# A nanobody against a carboxymuconolactone decarboxylase family protein

The target was a carboxymuconolactone decarboxylase family protein from Actinomycetota. None of these binders was made or assayed; all structures and outcomes were computed.

Target sequence: MGAAMAENGEKVMGRFLGAENVERGQAFLEALDPELHRYVIEFVYGQVYSGDVLDPKTRALCTVAMLACLDQQLQLAVYARSARRLGASEDEIREVLRQVAVYGGFPCAWNALATMKRALANAPDISA

Starting nanobody: QVQLQESGGGLVQAGGSLRLSCAASGSDFSLINMGWYRQAPGKQRELVAHSNIVGRTKYADSVKGRFTISRDNAKNTVYLQMNSLKPEDTAVYYCNAEDILYPDVYYDYWGQGTQVTVSS

Backbone model:
Amino acid sequence: MGAAMAENGEKVMGRFLGAENVERGQAFLEALDPELHRYVIEFVYGQVYSGDVLDPKTRALCTVAMLACLDQQLQLAVYARSARRLGASEDEIREVLRQVAVYGGFPCAWNALATMKRALANAPDISA
Amino acid sequence: QVQLQESGGGLVQAGGSLRLSCAASGSDFSLINMGWYRQAPGKQRELVAHSNIVGRTKYADSVKGRFTISRDNAKNTVYLQMNSLKPEDTAVYYCNAEDILYPDVYYDYWGQGTQVTVSS
């Protein structure tokens, strides 16, 4: 495990979650569990989310779809805001959530639409 | 939600010491970042000291070595020990808590402020 992987993971985390949230968010994760925190920074962001075949907007929309299908509403709120930060429109997110009904079922899709609506209503102006 | 009450401010001569206290209620104190900010008349509020939830501390350059932030989780209280006070430390001091729910979601809470006045 290298310092370069950790530095890259922090940069990529900032791309998705907002650079202003990185220090605070890392401390929160570390307080809950140092091992999972290290895995999130080094593996999730440092390797999986740092890939460049998918652009970051597309990756965020995929993440929204997966979290919605898994009914993971709190993390869905995080990544709905990430999708907006990365240039997805609210209409694009809504269209992804309609597709969730096909494989996650209608309750997951309805939960996700409600979560998306609340998450974006409370977001700062991230489109600018 | 978190409620904050500062105490310990007052008038002190240059070179003296004060200890500010901030009692917190309403949340798990161990999952909260705590900090002290100050605001002099006509100036913007500035960070003085910060203690994150894993215990790492940060200080403004102007107070480093003179001020110490500490926490007592049993009392849900954060302290600012201020030594070698200077007239330029005169300000209203505010306790801040950041209640962190997720990596990109937090709520800011502020105390009412306590006045610190350092006479020359």
């Amino acid at each position: 495990m290298g310092a370069a992987m950790a530095e890259n993971g922090e940069k990529v985390m900032g791309r998705f979650l907002g650079a202003e949230n990185v220090e605070r968010g890392q401390a929160f994760l570390e307080a809950l569990d140092p091992e999972l925190h290290r895995y999130v920074i080094e593996f999730v962001y440092g390797q999986v989310y740092s890939g460049d075949v998918l652009d970051p907007k597309t990756r965020a929309l995929c993440t929204v779809a997966m979290l919605a299908c898994l009914d993971q509403q709190l993390q869905l709120a995080v990544y709905a805001r990430s999708a907006r930060r990365l240039g997805a429109s609210e209409d694009e997110i809504r269209e992804v959530l309609r597709q969730v009904a096909v494989y996650g079922g209608f309750p997951c899709a309805w939960n996700a639409l409600a979560t998306m609506k609340r998450a974006l209503a409370n977001a700062p102006d991230i489109s600018a | 939600q978190v409620q904050l009450q500062e105490s310990g401010g007052g008038l002190v001569q240059a070179g003296g010491s004060l200890r500010l206290s901030c009692a917190a209620s309403g949340s798990d104190f161990s999952l909260i970042n705590m900090g002290w900010y100050r605001q002099a008349p006509g100036k913007q509020r500035e960070l003085v000291a910060h203690s994150n939830i894993v215990g790492r501390t940060k200080y403004a350059d102007s107070v480093k070595g003179r001020f110490t932030i500490s926490r007592d989780n049993a009392k849900n209280t954060v302290y600012l020990q201020m030594n070698s006070l200077k007239p330029e430390d005169t300000a209203v001091y505010y306790c801040n808590a950041e209640d962190i729910l997720y990596p990109d979601v937090y709520y800011d809470y502020w105390g009412q402020g306590t006045q610190v006045t350092v006479s020359s």

Residues are numbered sequentially along each chain, without an antibody numbering scheme.

The nanobody sat against a largely helical surface. In CDR2, Ile53 and Val54 covered the patch formed by target Ala27, Phe28, Glu30 and Ala31, while Arg56 and Lys58 formed salt bridges with target Glu30 and Glu23. In CDR3, Ile100 lay against target Arg24 and Phe28, Tyr102 reached target Leu74 and Val78, and Glu98 and Asp104 paired with target Arg24 and Arg81. This design was the first lead.

## Mutant 1

P103G removed a CDR3 proline that only grazed target Leu17, Asn21, Gly25, Phe28 and Leu29. Judged against the current lead, it conferred diminished predicted binding and was dropped. No reliable pose emerged. Glycine frees the backbone that proline restrains, which may have been costly with the loop otherwise unchanged.

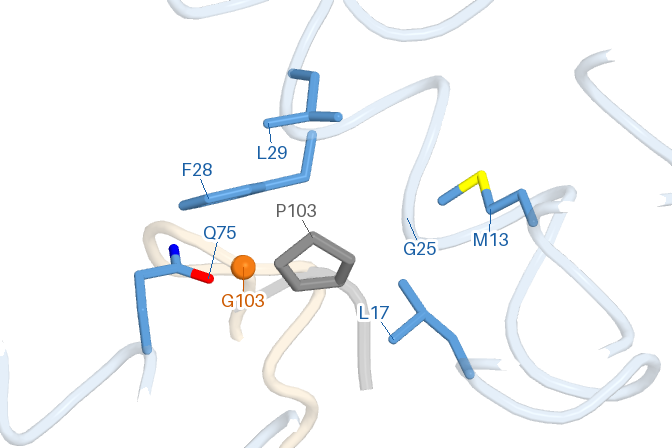
P103G overlaid on the earlier pose near target Gly25, Phe28 and Leu29, with the old side chain gray, the new one orange and target residues blue. Dashes in these pictures mark polar contacts in a single prediction; a bond that most other predictions lack is treated as absent in the text.

## Mutant 2

E98Q neutralized the CDR3 glutamate paired with target Arg24. Predicted binding strength seemed lower than for the current lead, and the pose was uncertain. Glutamine keeps the shape but cannot form a salt bridge, suggesting that the charge helped this version of the loop.

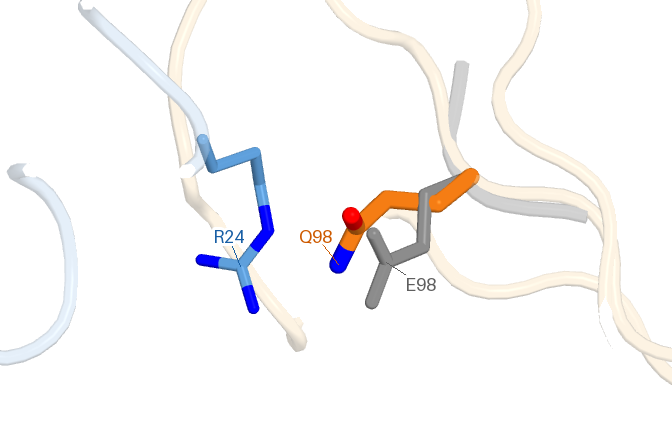
E98Q overlaid on the earlier pose beside target Arg24.

## Mutant 3

R56Y, Y102D and D104G came together. Binder Arg56 had paired with target Glu30, Tyr102 had rested on Leu74 and Val78, and Asp104 had touched Leu17 and Asn21 while pairing with Arg81. Under these replacements, interaction was predicted to be disfavoured, with no dependable placement. Removing charge partners and putting a carboxylate on a hydrophobic patch were both plausible, inseparable causes.

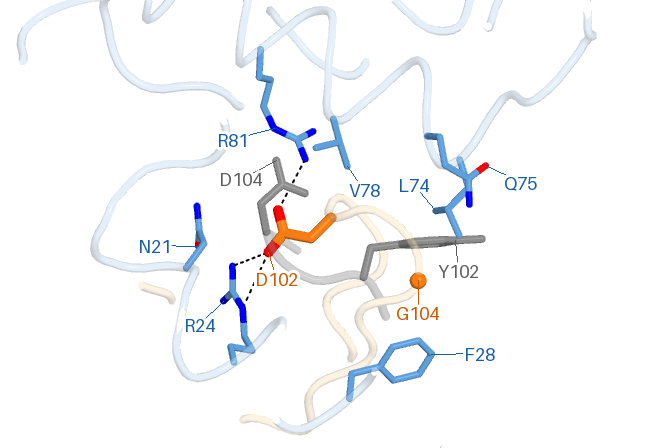
Y102D and D104G near target Leu74, Val78 and Arg81.

## Mutant 4

E98I, P103T and D104L replaced the CDR3 acids facing target Arg24 and Arg81, along with the lightly touching proline. With these made, the nanobody was expected to bind worse, and its position was unresolved. Aliphatic side chains cannot balance arginine's charge, although the threonine might also have contributed.

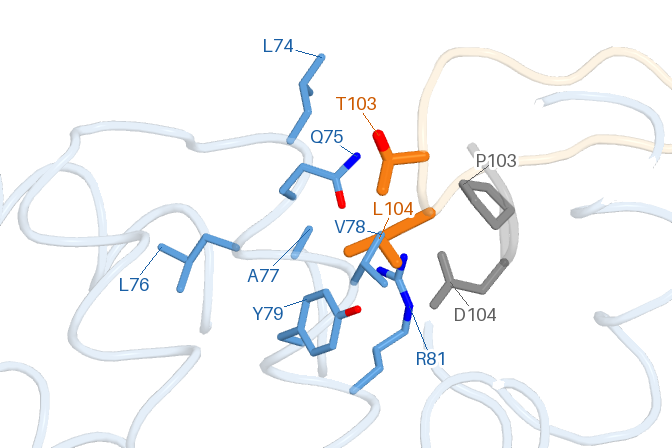
P103T and D104L overlaid on the earlier pose near target Gln75, Val78 and Arg81.

## Mutant 5

D108Q changed a CDR3 aspartate with no persistent target contact. Judged against the current lead, it conferred improved predicted binding and was carried forward.

Gln108 made no lasting contact either, but the backbone of binder Asp104 gained a hydrogen bond to target Arg81. The effect was presumably indirect, perhaps a shift in how the loop settled. In this new lead, binder Pro103 rested against target Gly25, Phe28 and Leu29.

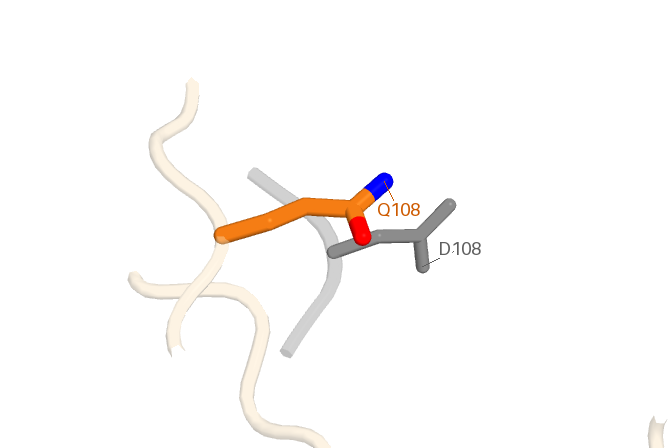
D108Q, with no target residue close enough to be drawn.

## Mutant 6

I53S and V54A shortened the CDR2 side chains covering target Ala27, Phe28, Glu30 and Ala31, while Y106L replaced a CDR3 tyrosine lying on Arg24. Predicted binding strength seemed far lower than for the current lead, and no credible pose remained. Small side chains probably covered the alanine-rich patch poorly, but no replacement was isolated.

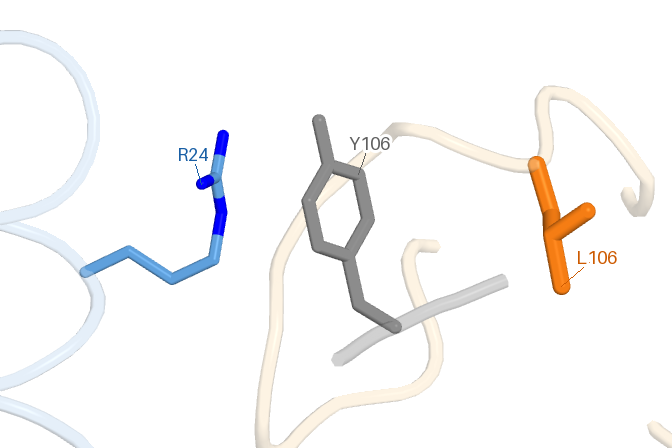
Y106L overlaid on the earlier pose beside target Arg24.

## Mutant 7

I100L, Y102F and Y106W altered three CDR3 residues. Ile100 had touched target Arg24 and Phe28, Tyr102 had touched Phe28, Gln75 and Val78, and Tyr106 had touched Arg24. Under this combination, modelled interaction was strongly disfavoured, without a trustworthy pose. Each replacement was conservative, so branching, the tyrosine hydroxyl or ring size may have mattered more than hydrophobicity alone.

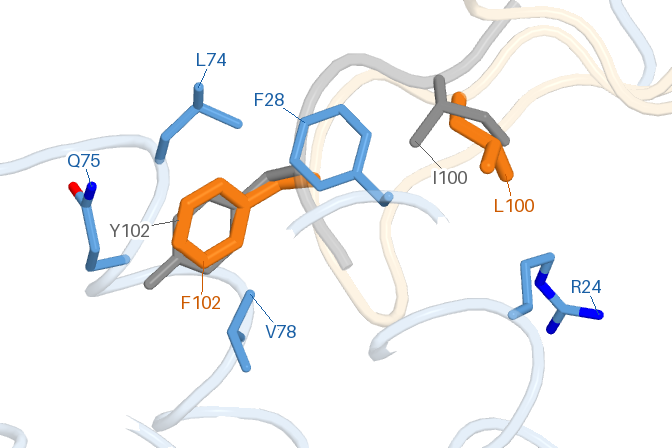
Y102F and I100L near target Arg24, Phe28 and Val78.

## Mutant 8

P103G was tried on the Gln108 background, where the proline lay against target Gly25, Phe28 and Leu29. With it made, the nanobody was predicted to bind much worse and could not be placed reliably. Glycine probably surrendered that packing with nothing to compensate.

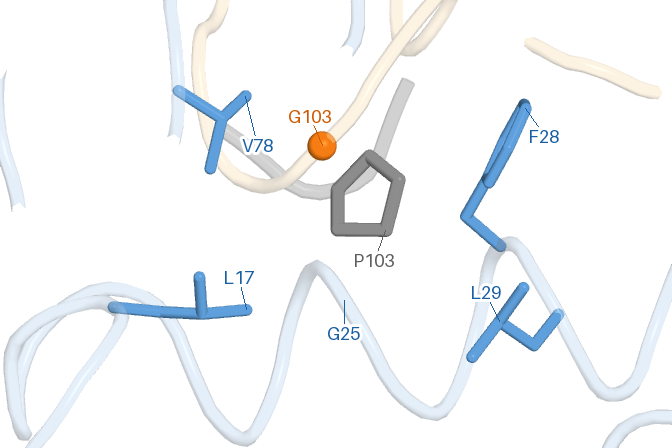
P103G overlaid on the earlier pose near target Gly25, Phe28 and Leu29.

## Mutant 9

P103G was paired with Y106L, replacing the proline's contact with target Gly25, Phe28 and Leu29 and the tyrosine's with Arg24. Judged against the current lead, the pair conferred greatly diminished predicted binding and no settled pose. Glycine alone had fared similarly, so leucine offered no evident rescue.

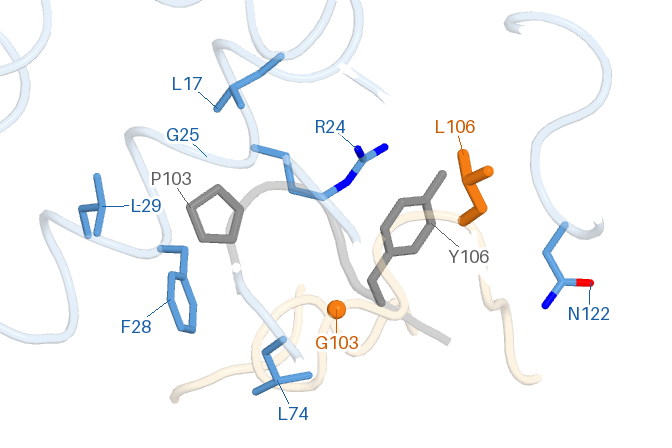
Y106L and P103G overlaid on the earlier pose near target Arg24, Phe28 and Leu29.

## Mutant 10

L31Y in CDR1 accompanied Y102W and D104T. Binder Leu31 and Tyr102 had both touched target Phe28, with Tyr102 also reaching Gln75 and Val78. Asp104 had contacted Val78, hydrogen-bonded to Asn21 and paired with Arg81. Predicted binding strength seemed much lower than for the current lead, and the pose was unresolved. Larger rings may have crowded Phe28, and threonine could not supply the aspartate's charge.

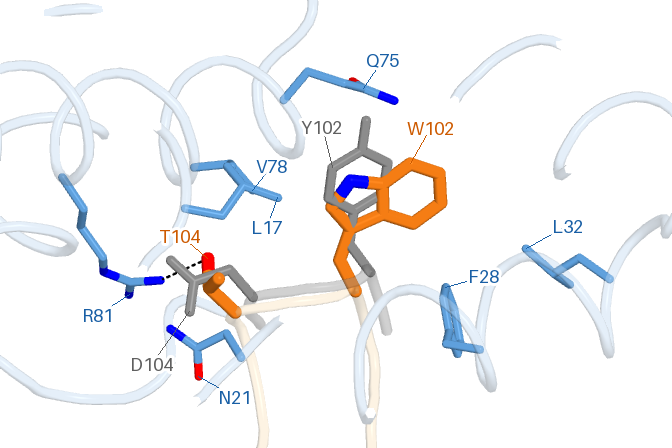
Y102W and D104T near target Asn21, Phe28, Val78 and Arg81.

## Mutant 11

N52L, E98Q and D104L replaced a CDR2 asparagine resting on target Ala27 and the acids paired with Arg24 and Arg81. Under these replacements, interaction was expected to be strongly disfavoured, and no convincing pose appeared. Every mutant lacking Asp104 had fallen behind, consistent with a useful salt bridge, though each carried other changes.

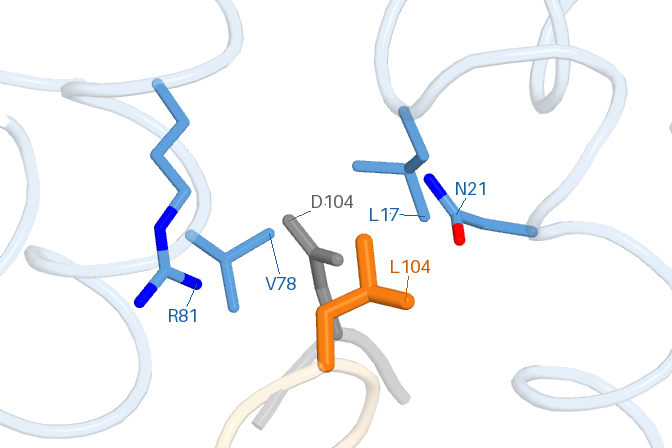
D104L near target Leu17, Asn21, Val78 and Arg81.

## Mutant 12

L101Y enlarged a CDR3 leucine that only brushed target Phe28 and Leu74, and Y107G removed a ring with no stable target contact. With both made, the nanobody was predicted to bind far worse, with an uncertain placement. The contacts did not explain this. Tyr107 may have supported the loop, or the new tyrosine may have lacked room beside Pro103.

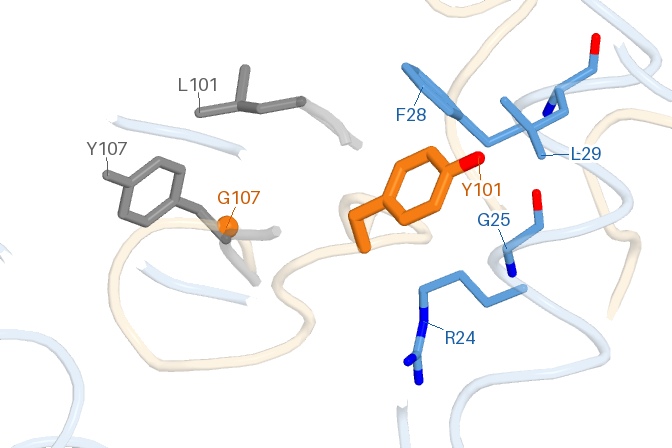
L101Y and Y107G overlaid on the earlier pose near target Arg24, Phe28 and Leu29.

## Mutant 13

I32M, L101Y and P103G were combined. Ile32 in CDR1 had no regular target contact, Leu101 skimmed target Phe28 and Leu74, and Pro103 lay on Gly25, Phe28 and Leu29. Judged against the current lead, the set conferred improved predicted binding, and all three were kept.

Met32 made no steady contact. Tyr101 packed against target Phe28, Leu74, Gln75 and Val78 and hydrogen-bonded to Gln75, while the Gly103 backbone hydrogen-bonded to Arg24. Binder Tyr102 left Gln75 and gained Met13, Leu17 and Leu29. Binder Asp104 lost its contact with Val78, and Glu98 its salt bridge to Arg24, so that pairing was dispensable here.

Glycine had hurt alone, but perhaps now let the loop rearrange to seat both tyrosines. That remained an inference, and a contribution from Met32 could not be excluded.

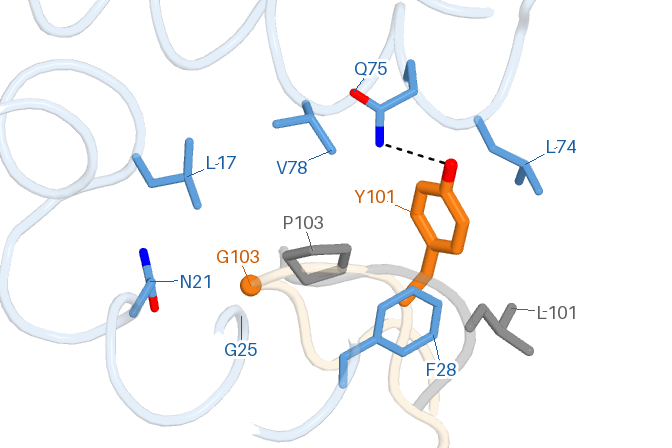
P103G and L101Y near target Phe28, Leu74, Gln75 and Val78.

## Mutant 14

I53M changed the CDR2 residue on target Ala27, Phe28 and Ala31, and Y106L replaced a tyrosine that no longer had a steady target contact. Predicted binding strength seemed higher than for the current lead, and both were retained.

Met53 covered the same patch, and Leu106 made no lasting contact. Binder Asn52 gained a hydrogen bond to target Glu23 as Lys58 lost its salt bridge there. Val54 lost packing against target Ala27, and Tyr102 against Tyr45. Flexible methionine may have let CDR2 settle differently, and Tyr106 may have become expendable after leaving Arg24, but the effects were not separated.

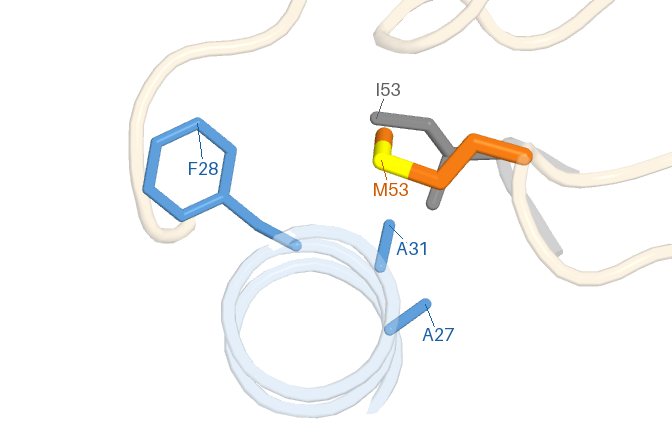
I53M beside target Ala27, Phe28 and Ala31.

## Mutant 15

Y101D replaced the ring lying on target Phe28, Leu74, Gln75 and Val78, while L106I changed a residue without persistent contact. Under this pair, predicted interaction was strongly disfavoured and no firm pose emerged. A short, charged side chain on that mostly nonpolar patch was the likelier cause, though it was not tested alone.

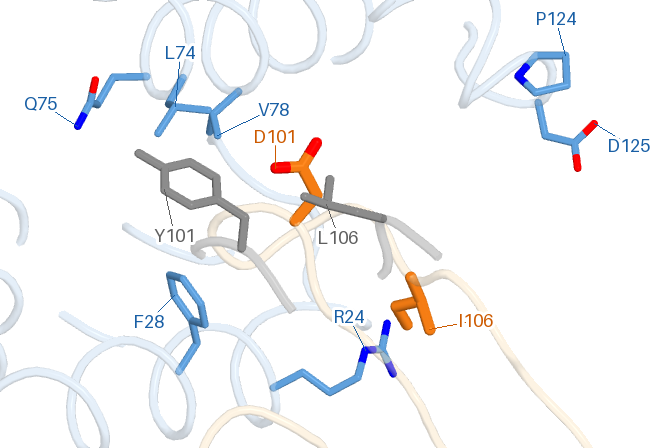
Y101D and L106I near target Phe28, Leu74, Gln75 and Val78.

## What the predictions favour

Mutant 14 was the best design, carrying I32M, I53M, L101Y, P103G, Y106L and D108Q. Its predicted binding was far better than at the start, and its interface was modelled with moderate confidence.

Final nanobody: QVQLQESGGGLVQAGGSLRLSCAASGSDFSLMNMGWYRQAPGKQRELVAHSNMVGRTKYADSVKGRFTISRDNAKNTVYLQMNSLKPEDTAVYYCNAEDIYYGDVLYQYWGQGTQVTVSS

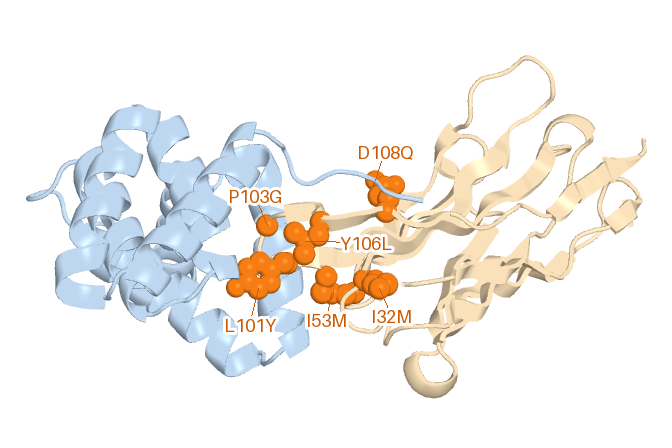
The final complex, with the target pale blue, the binder pale orange and side chains that differ from the start as orange spheres.

The predictions favoured hydrophobic coverage around target Phe28. Binder Ile100, Tyr101, Tyr102 and Met53 all met that ring, while Val54 covered target Glu30 and Ala31 and Leu31 touched Leu32. Tyrosine suited positions 101 and 102 by combining packing with hydrogen bonding. Tyr101 covered target Leu74 and Val78 and bonded to Gln75, and Tyr102 reached Met13, Leu17 and Leu29 and bonded to Tyr45.

Around this core, the models favoured complementary polar groups: binder Asp104 opposite target Arg81, Arg56 opposite Glu30, and Asn52 beside Glu23. Target Arg24 was met by Ile100, Val105 and the Gly103 backbone, although glycine helped only in a combination that included Tyr101 and Met32.

The predictions argued against acids at binder positions 101 and 102, small side chains at 53 and 54, and loss of Asp104, all on evidence from combined replacements. They also cautioned against ignoring residues without target contacts, since glutamine at 108 improved modelled binding on its own.